The target is an archease domain-containing protein from Streptosporangiales, possibly a single domain of it: MVSSGYRAIPRAAGLVVEAWGDSREECLAEAVRAVVDSFAEIGDAVPDGSVEFALAVRDDDALLLTVLDEVIDQIQVEERVPVDVSIDEGTGIAMGEFEIRLATVPLEAVREVGALPEAVQPAGSWFRRESGVWRAHALIEV

The starting binder is a nanobody: EVQLVESGGGLVQAGGSLRLSCVASGIIDDSSFLAWYRQPPGNERDWVATIKRKLALEADSVKGRFTVSRDNAKNTLYLQMNSLEPEDTATYYCWDSRRIIWGQGTLVTVSS

The target's site combines an exposed strand, including Phe53, Ala54 and Leu55, with a neighbouring helix. That helix offers an uncharged patch at Ala62, Leu65 and Thr66, then an acidic cluster at Asp69, Glu70 and Asp73. All structures and outcomes here are computed predictions, untested by experiment.

## Trial 1: Lys52His

When Lys52His is introduced into the starting design, predicted binding improves. In the binder's CDR2 loop, Lys52 forms salt bridges with target Glu70 and Asp73. Histidine instead hydrogen-bonds to target Asp69 and Glu70 and rests against all three acids, while binder Lys54 gains a salt bridge to target Glu118. A compact polar ring may fit this spot better than a flexible charged chain. This variant becomes the running best.

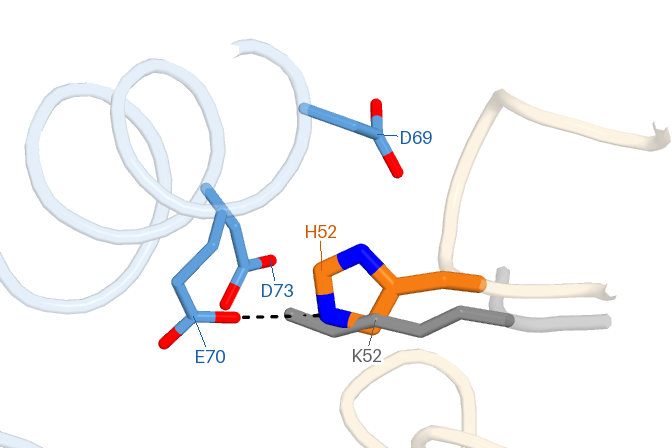
Lys52His beside target Asp69, Glu70 and Asp73, with the old side chain gray, the new one orange and target residues blue. Throughout, dashed lines are the polar contacts of just the one model drawn; the text counts only contacts that most of the models share.

## Trial 2: Phe33Arg + Arg98Asn

Carrying Phe33Arg + Arg98Asn, the binder is now predicted to bind far less readily. Phe33 in CDR1 lies against target Phe53, Leu55 and Thr66. Arginine keeps only the threonine contact and pairs with target Asp69 and Glu70. In CDR3, Asn98 gives up Arg98's salt bridge to target Glu70. The new charge pairs apparently cannot repay these losses, though either substitution could be responsible.

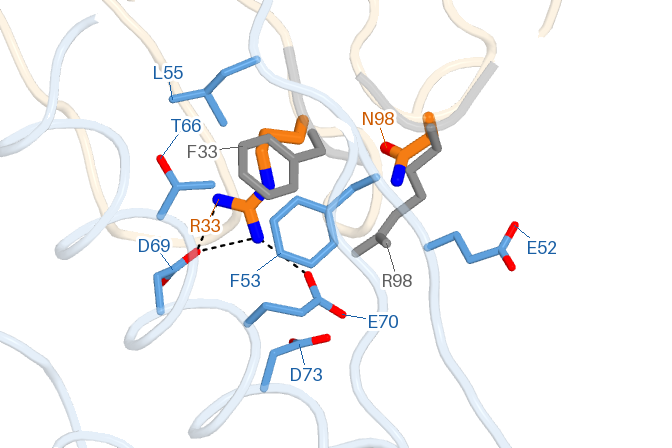
Phe33Arg + Arg98Asn with target Phe53, Leu55, Thr66, Asp69 and Glu70.

## Trial 3: Leu55Gly

With Leu55Gly, the binder is expected to bind much less avidly. The binder's Leu55, in CDR2, nestles among target Leu65, Thr66, Asp69 and Pro122. Glycine has no side chain and makes no lasting contact, and the binder shifts on the target. This suggests that the leucine is a hydrophobic anchor.

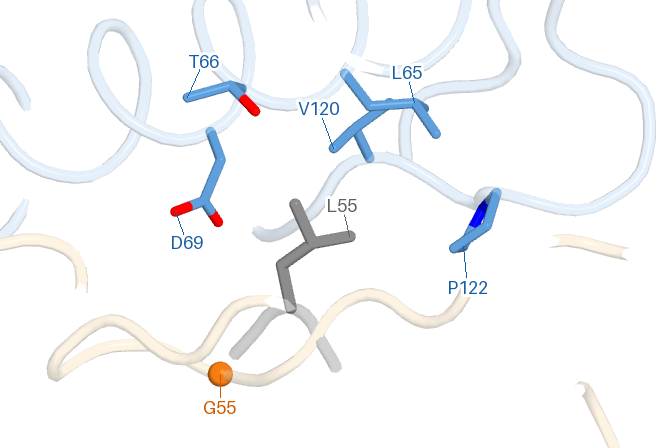
Binder Leu55Gly with target Leu65, Thr66, Asp69 and Pro122.

## Trial 4: Leu55Phe + Ile100Leu

For the Leu55Phe + Ile100Leu variant, predicted binding is far worse. Beforehand, binder Leu55 sits against the target helix and Ile100, in CDR3, against target Ala54. The variant cannot be placed reliably, so its contacts are unknown. Phenylalanine may be too bulky for the leucine's niche, but the two substitutions cannot be judged separately.

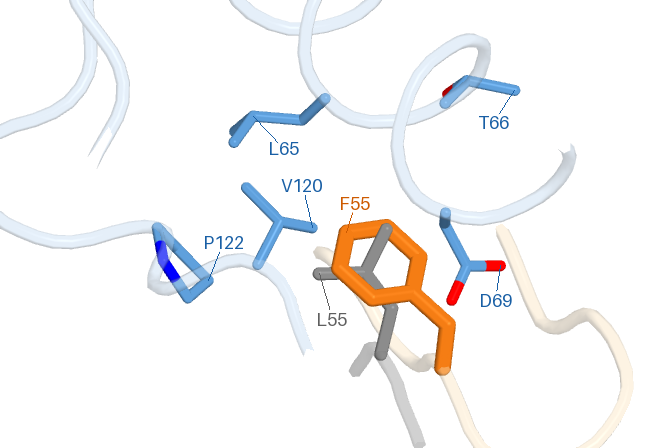
Binder Leu55Phe with target Leu65, Thr66, Asp69 and Pro122.

## Trial 5: Leu57Ile + Ser97Ile

When Leu57Ile + Ser97Ile enters the running best, modelled binding declines sharply. In CDR2, Ile57 keeps leucine's contacts with target Leu65 and Pro122 and adds Ala62. In CDR3, Ser97 hydrogen-bonds to the backbone of target Ala54 through both its own backbone and its hydroxyl. Isoleucine loses the hydroxyl bond and leans on target Phe53 and Leu55, which binder Phe33 stops touching. It may be displacing a useful neighbour, although its effect is not isolated.

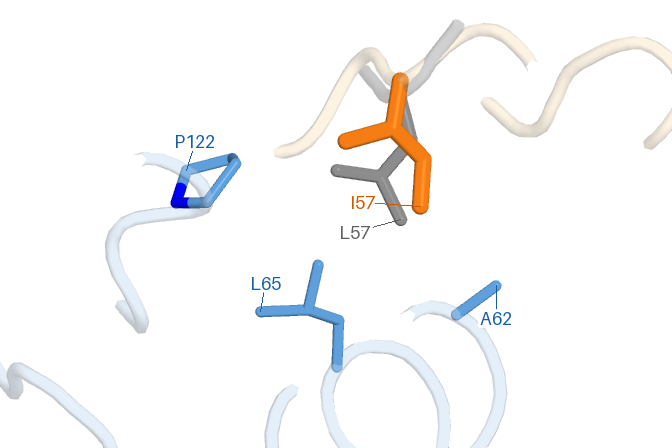
Leu57Ile with target Ala62, Leu65 and Pro122.

## Trial 6: Trp95Ile + Ser97Trp

Given Trp95Ile + Ser97Trp, the binder is predicted to bind far less readily. In CDR3, Trp95 only grazes target Ala54 and Ala56 in the running best, while Ser97 bonds to the strand. No dependable arrangement emerges for the variant. A large ring replacing serine could obstruct the backbone pairing, but no contacts are available to confirm this.

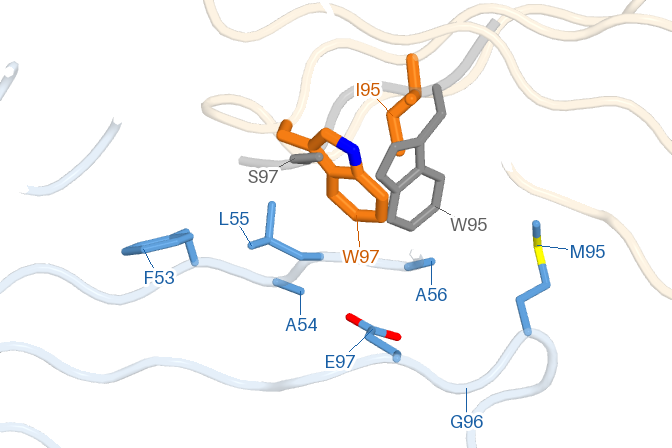
Trp95Ile + Ser97Trp with target Phe53, Ala54, Leu55 and Ala56.

## Trial 7: Phe33Trp

With Phe33Trp, the binder is expected to hold the target much less tightly. Tryptophan still touches target Phe53 and Thr66 but trades target Leu55 for Glu70. Binder His52 no longer rests against that glutamate, and binder Ile100 leaves target Ala54. The larger ring seems to crowd the space between strand and helix.

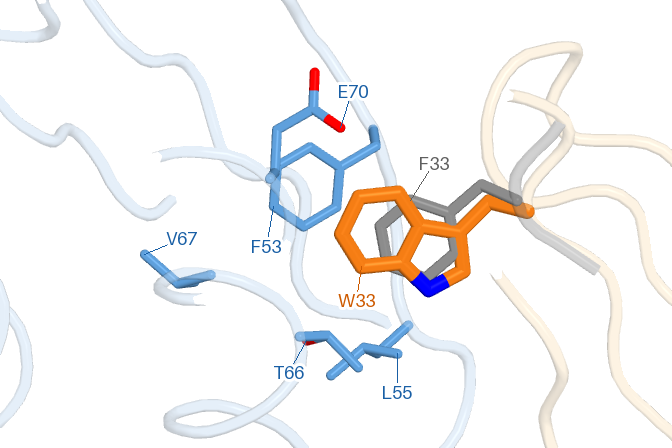
Phe33Trp with target Phe53, Leu55, Thr66 and Glu70.

## Trial 8: Leu55Arg + Trp95Leu

For the Leu55Arg + Trp95Leu variant, computed binding is far worse. Binder Trp95 has little contact to lose, whereas binder Leu55 occupies a largely nonpolar niche by target Leu65 and Pro122. Burying a charge there would plausibly be costly, even with target Asp69 nearby. The variant's position is too uncertain to establish the cause.

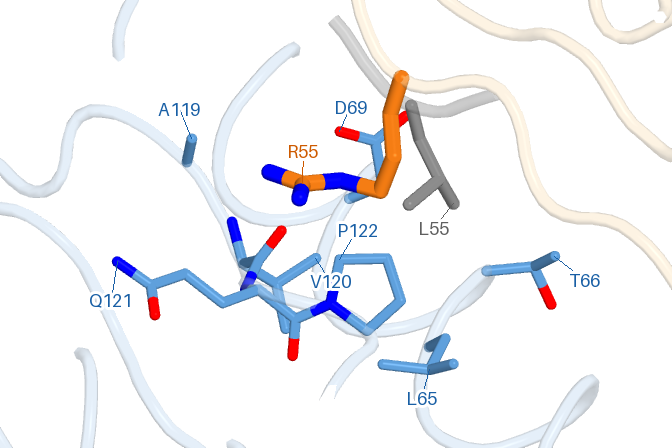
Binder Leu55Arg, laid onto the earlier design's pose, with target Leu65, Thr66, Asp69 and Pro122.

## Trial 9: His52Asp + Leu57Ile

When His52Asp + Leu57Ile is introduced, predicted binding falls steeply. Binder Ile57 preserves the contacts with target Leu65 and Pro122. Asp52, however, replaces histidine's hydrogen bonds with a negative charge beside target Asp69, Glu70 and Asp73, and the binder shifts. Repulsion is a likely explanation, though a contribution from Ile57 cannot be excluded.

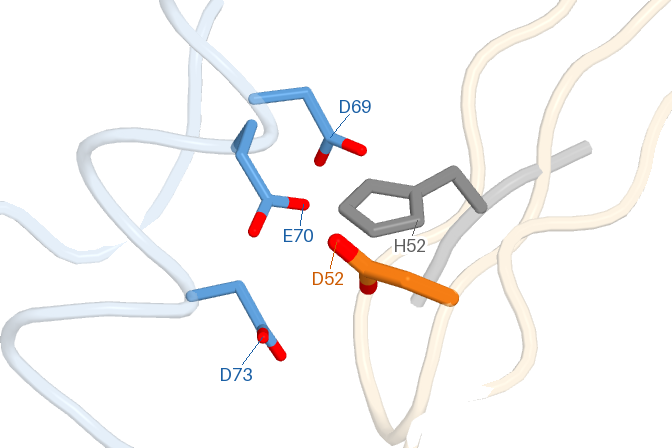
His52Asp with target Asp69, Glu70 and Asp73.

## Trial 10: Ser97Leu

Bearing Ser97Leu, the binder is modelled as binding far less readily. Leucine retains the backbone pairing with target Ala54 and touches target Ala54 and Leu55, but lacks serine's hydroxyl bond. Binder Phe33 again loses target Leu55, and binder Lys54 loses its salt bridge. This single substitution suggests that added hydrophobic bulk is a poor exchange for a small hydrogen-bonding side chain here.

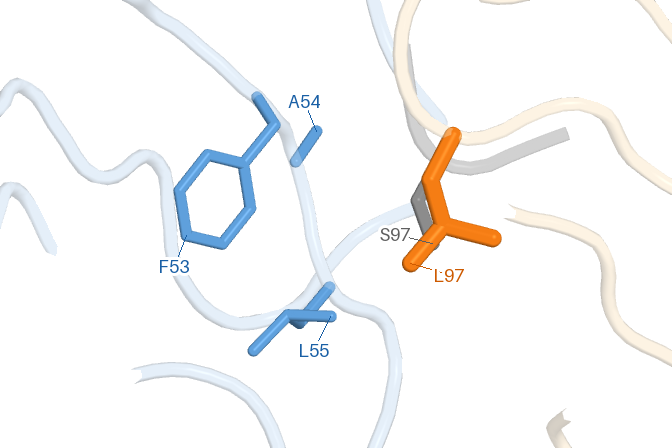
Ser97Leu with target Phe53, Ala54 and Leu55.

## Trial 11: Thr50Pro + Ser97Gly

With Thr50Pro + Ser97Gly, the binder is expected to bind much less avidly. Thr50 in CDR2 only brushes target Thr66, and the variant has no trustworthy placement from which to read new contacts. Proline might distort the binder's backbone, while glycine removes the hydroxyl that bonds to target Ala54 and may loosen CDR3.

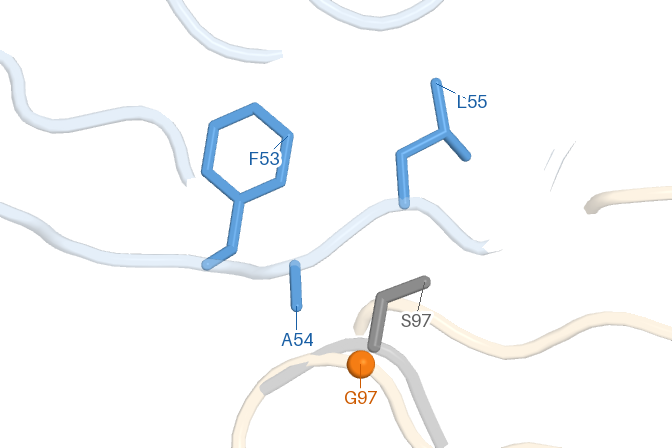
Ser97Gly with target Phe53, Ala54 and Leu55.

## Trial 12: Phe33Leu + Ile100Lys

For the Phe33Leu + Ile100Lys variant, predicted binding is better. Binder Leu33 keeps phenylalanine's contacts with target Phe53, Leu55 and Thr66, so an aromatic ring appears unnecessary. Lys100 still lies against target Ala54 and adds salt bridges to target Glu52 and Glu99. Lysine's hydrocarbon stem and charged tip plausibly suit this mixed surface, although neither substitution can take sole credit.

Elsewhere, binder Asp46 gains a salt bridge to target Arg58, while binder Lys54 loses its bridge to target Glu118. Both substitutions join His52 in the running best.

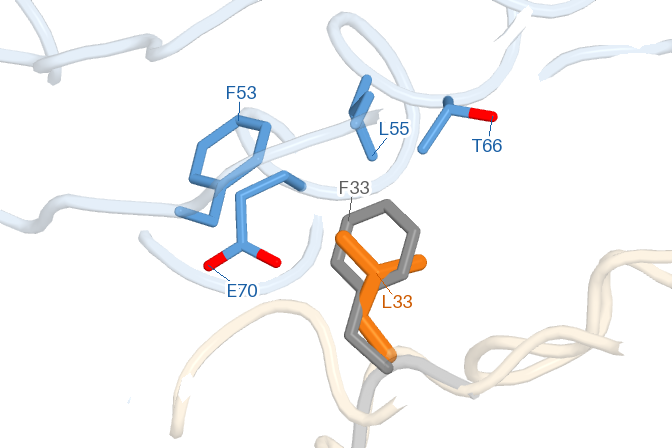
Phe33Leu with target Phe53, Leu55, Thr66 and Glu70.

## Trial 13: His52Tyr

When His52Tyr is introduced into the running best, computed binding drops sharply. Binder His52 fits against the acidic cluster and bonds to target Asp69 and Glu70, whereas the tyrosine variant cannot be positioned with confidence. Its longer ring may not fit, but there are no contacts to show why.

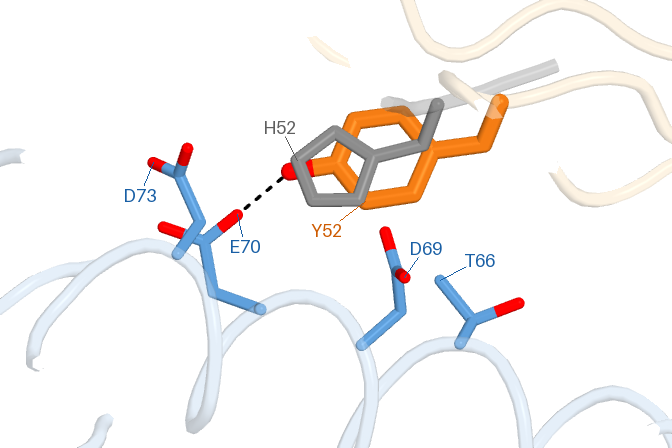
His52Tyr with target Thr66, Asp69, Glu70 and Asp73.

## Trial 14: Leu33Thr + Ser97Gly

Carrying Leu33Thr + Ser97Gly, the binder is predicted to bind far less readily. Thr33 only skims target Phe53 and Leu55, where leucine makes fuller contact. Gly97 keeps the backbone pairing with target Ala54 but has no hydroxyl to offer. Binder His52 also loses its hydrogen bond to target Asp69. New contacts elsewhere, including a salt bridge from binder Arg53 to target Glu70, seem insufficient to compensate.

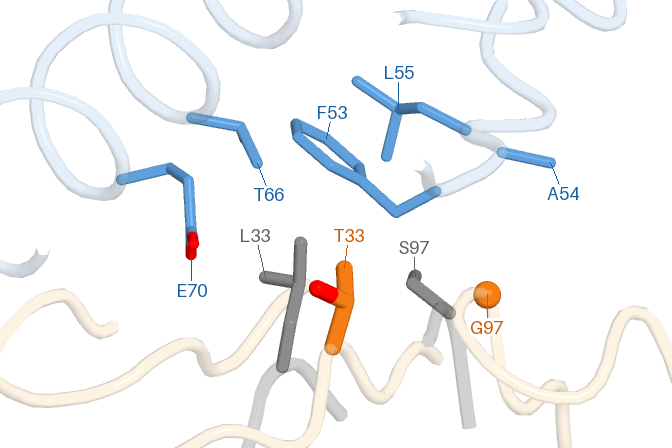
Leu33Thr + Ser97Gly with target Phe53, Ala54, Leu55 and Thr66.

## Trial 15: Trp95Tyr + Arg98Lys

With Trp95Tyr + Arg98Lys, the binder is expected to bind more avidly. In the current running best, Trp95 touches target Ala54 and hydrogen-bonds to its backbone, and tyrosine does the same. Lys98 likewise preserves arginine's salt bridges to target Glu70 and Asp73. Binder Asp46 loses its bridge to target Arg58, so the contacts do not explain the gain. Both substitutions are kept.

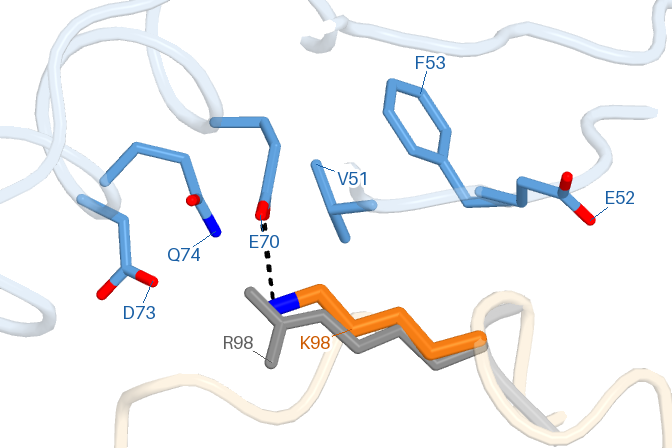
Arg98Lys with target Phe53, Glu70 and Asp73.

## The resulting design

The best design overall carries Phe33Leu + Lys52His + Trp95Tyr + Arg98Lys + Ile100Lys. Its interface is modelled with confidence, and it is predicted to bind far better than the starting nanobody.

Its sequence is: EVQLVESGGGLVQAGGSLRLSCVASGIIDDSSLLAWYRQPPGNERDWVATIHRKLALEADSVKGRFTVSRDNAKNTLYLQMNSLEPEDTATYYCYDSKRKIWGQGTLVTVSS

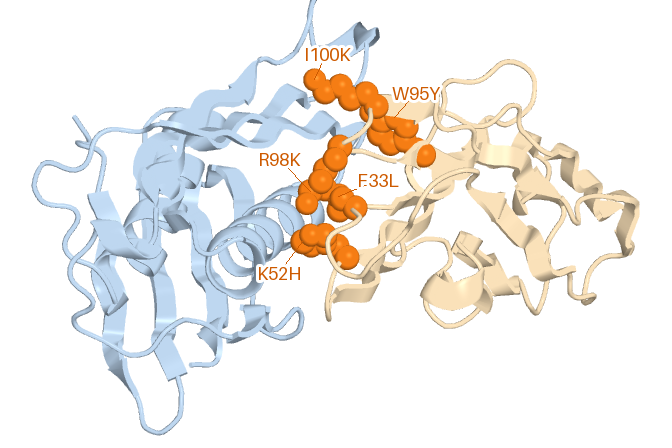
The final complex, with the target pale blue, the binder pale orange and side chains that differ from the start as orange spheres.

## What this target wants

The predictions favor medium-sized hydrophobic side chains on the uncharged surfaces. Binder Leu55 and Leu57 cover target Leu65 and Pro122, and leucine or phenylalanine at binder position 33 spans target Phe53 and Thr66. Along the target strand, binder Ser97 and Tyr95 hydrogen-bond to the backbone of Ala54. From the binder's framework, Tyr37 bonds to target Ala56 and Trp47 rests on target Val57 and Ala62.

Facing the acids, they favor histidine at binder position 52, a positive charge at 98 for target Glu70 and Asp73, and lysine at 100 for target Glu52 and Glu99.

They disfavor tryptophan at binder position 33, tyrosine at 52, glycine at 55 and leucine at 97. Paired substitutions also caution, less directly, against a polar residue at 33, an acid at 52, bulk or charge at 55, and the other replacements tried for Ser97.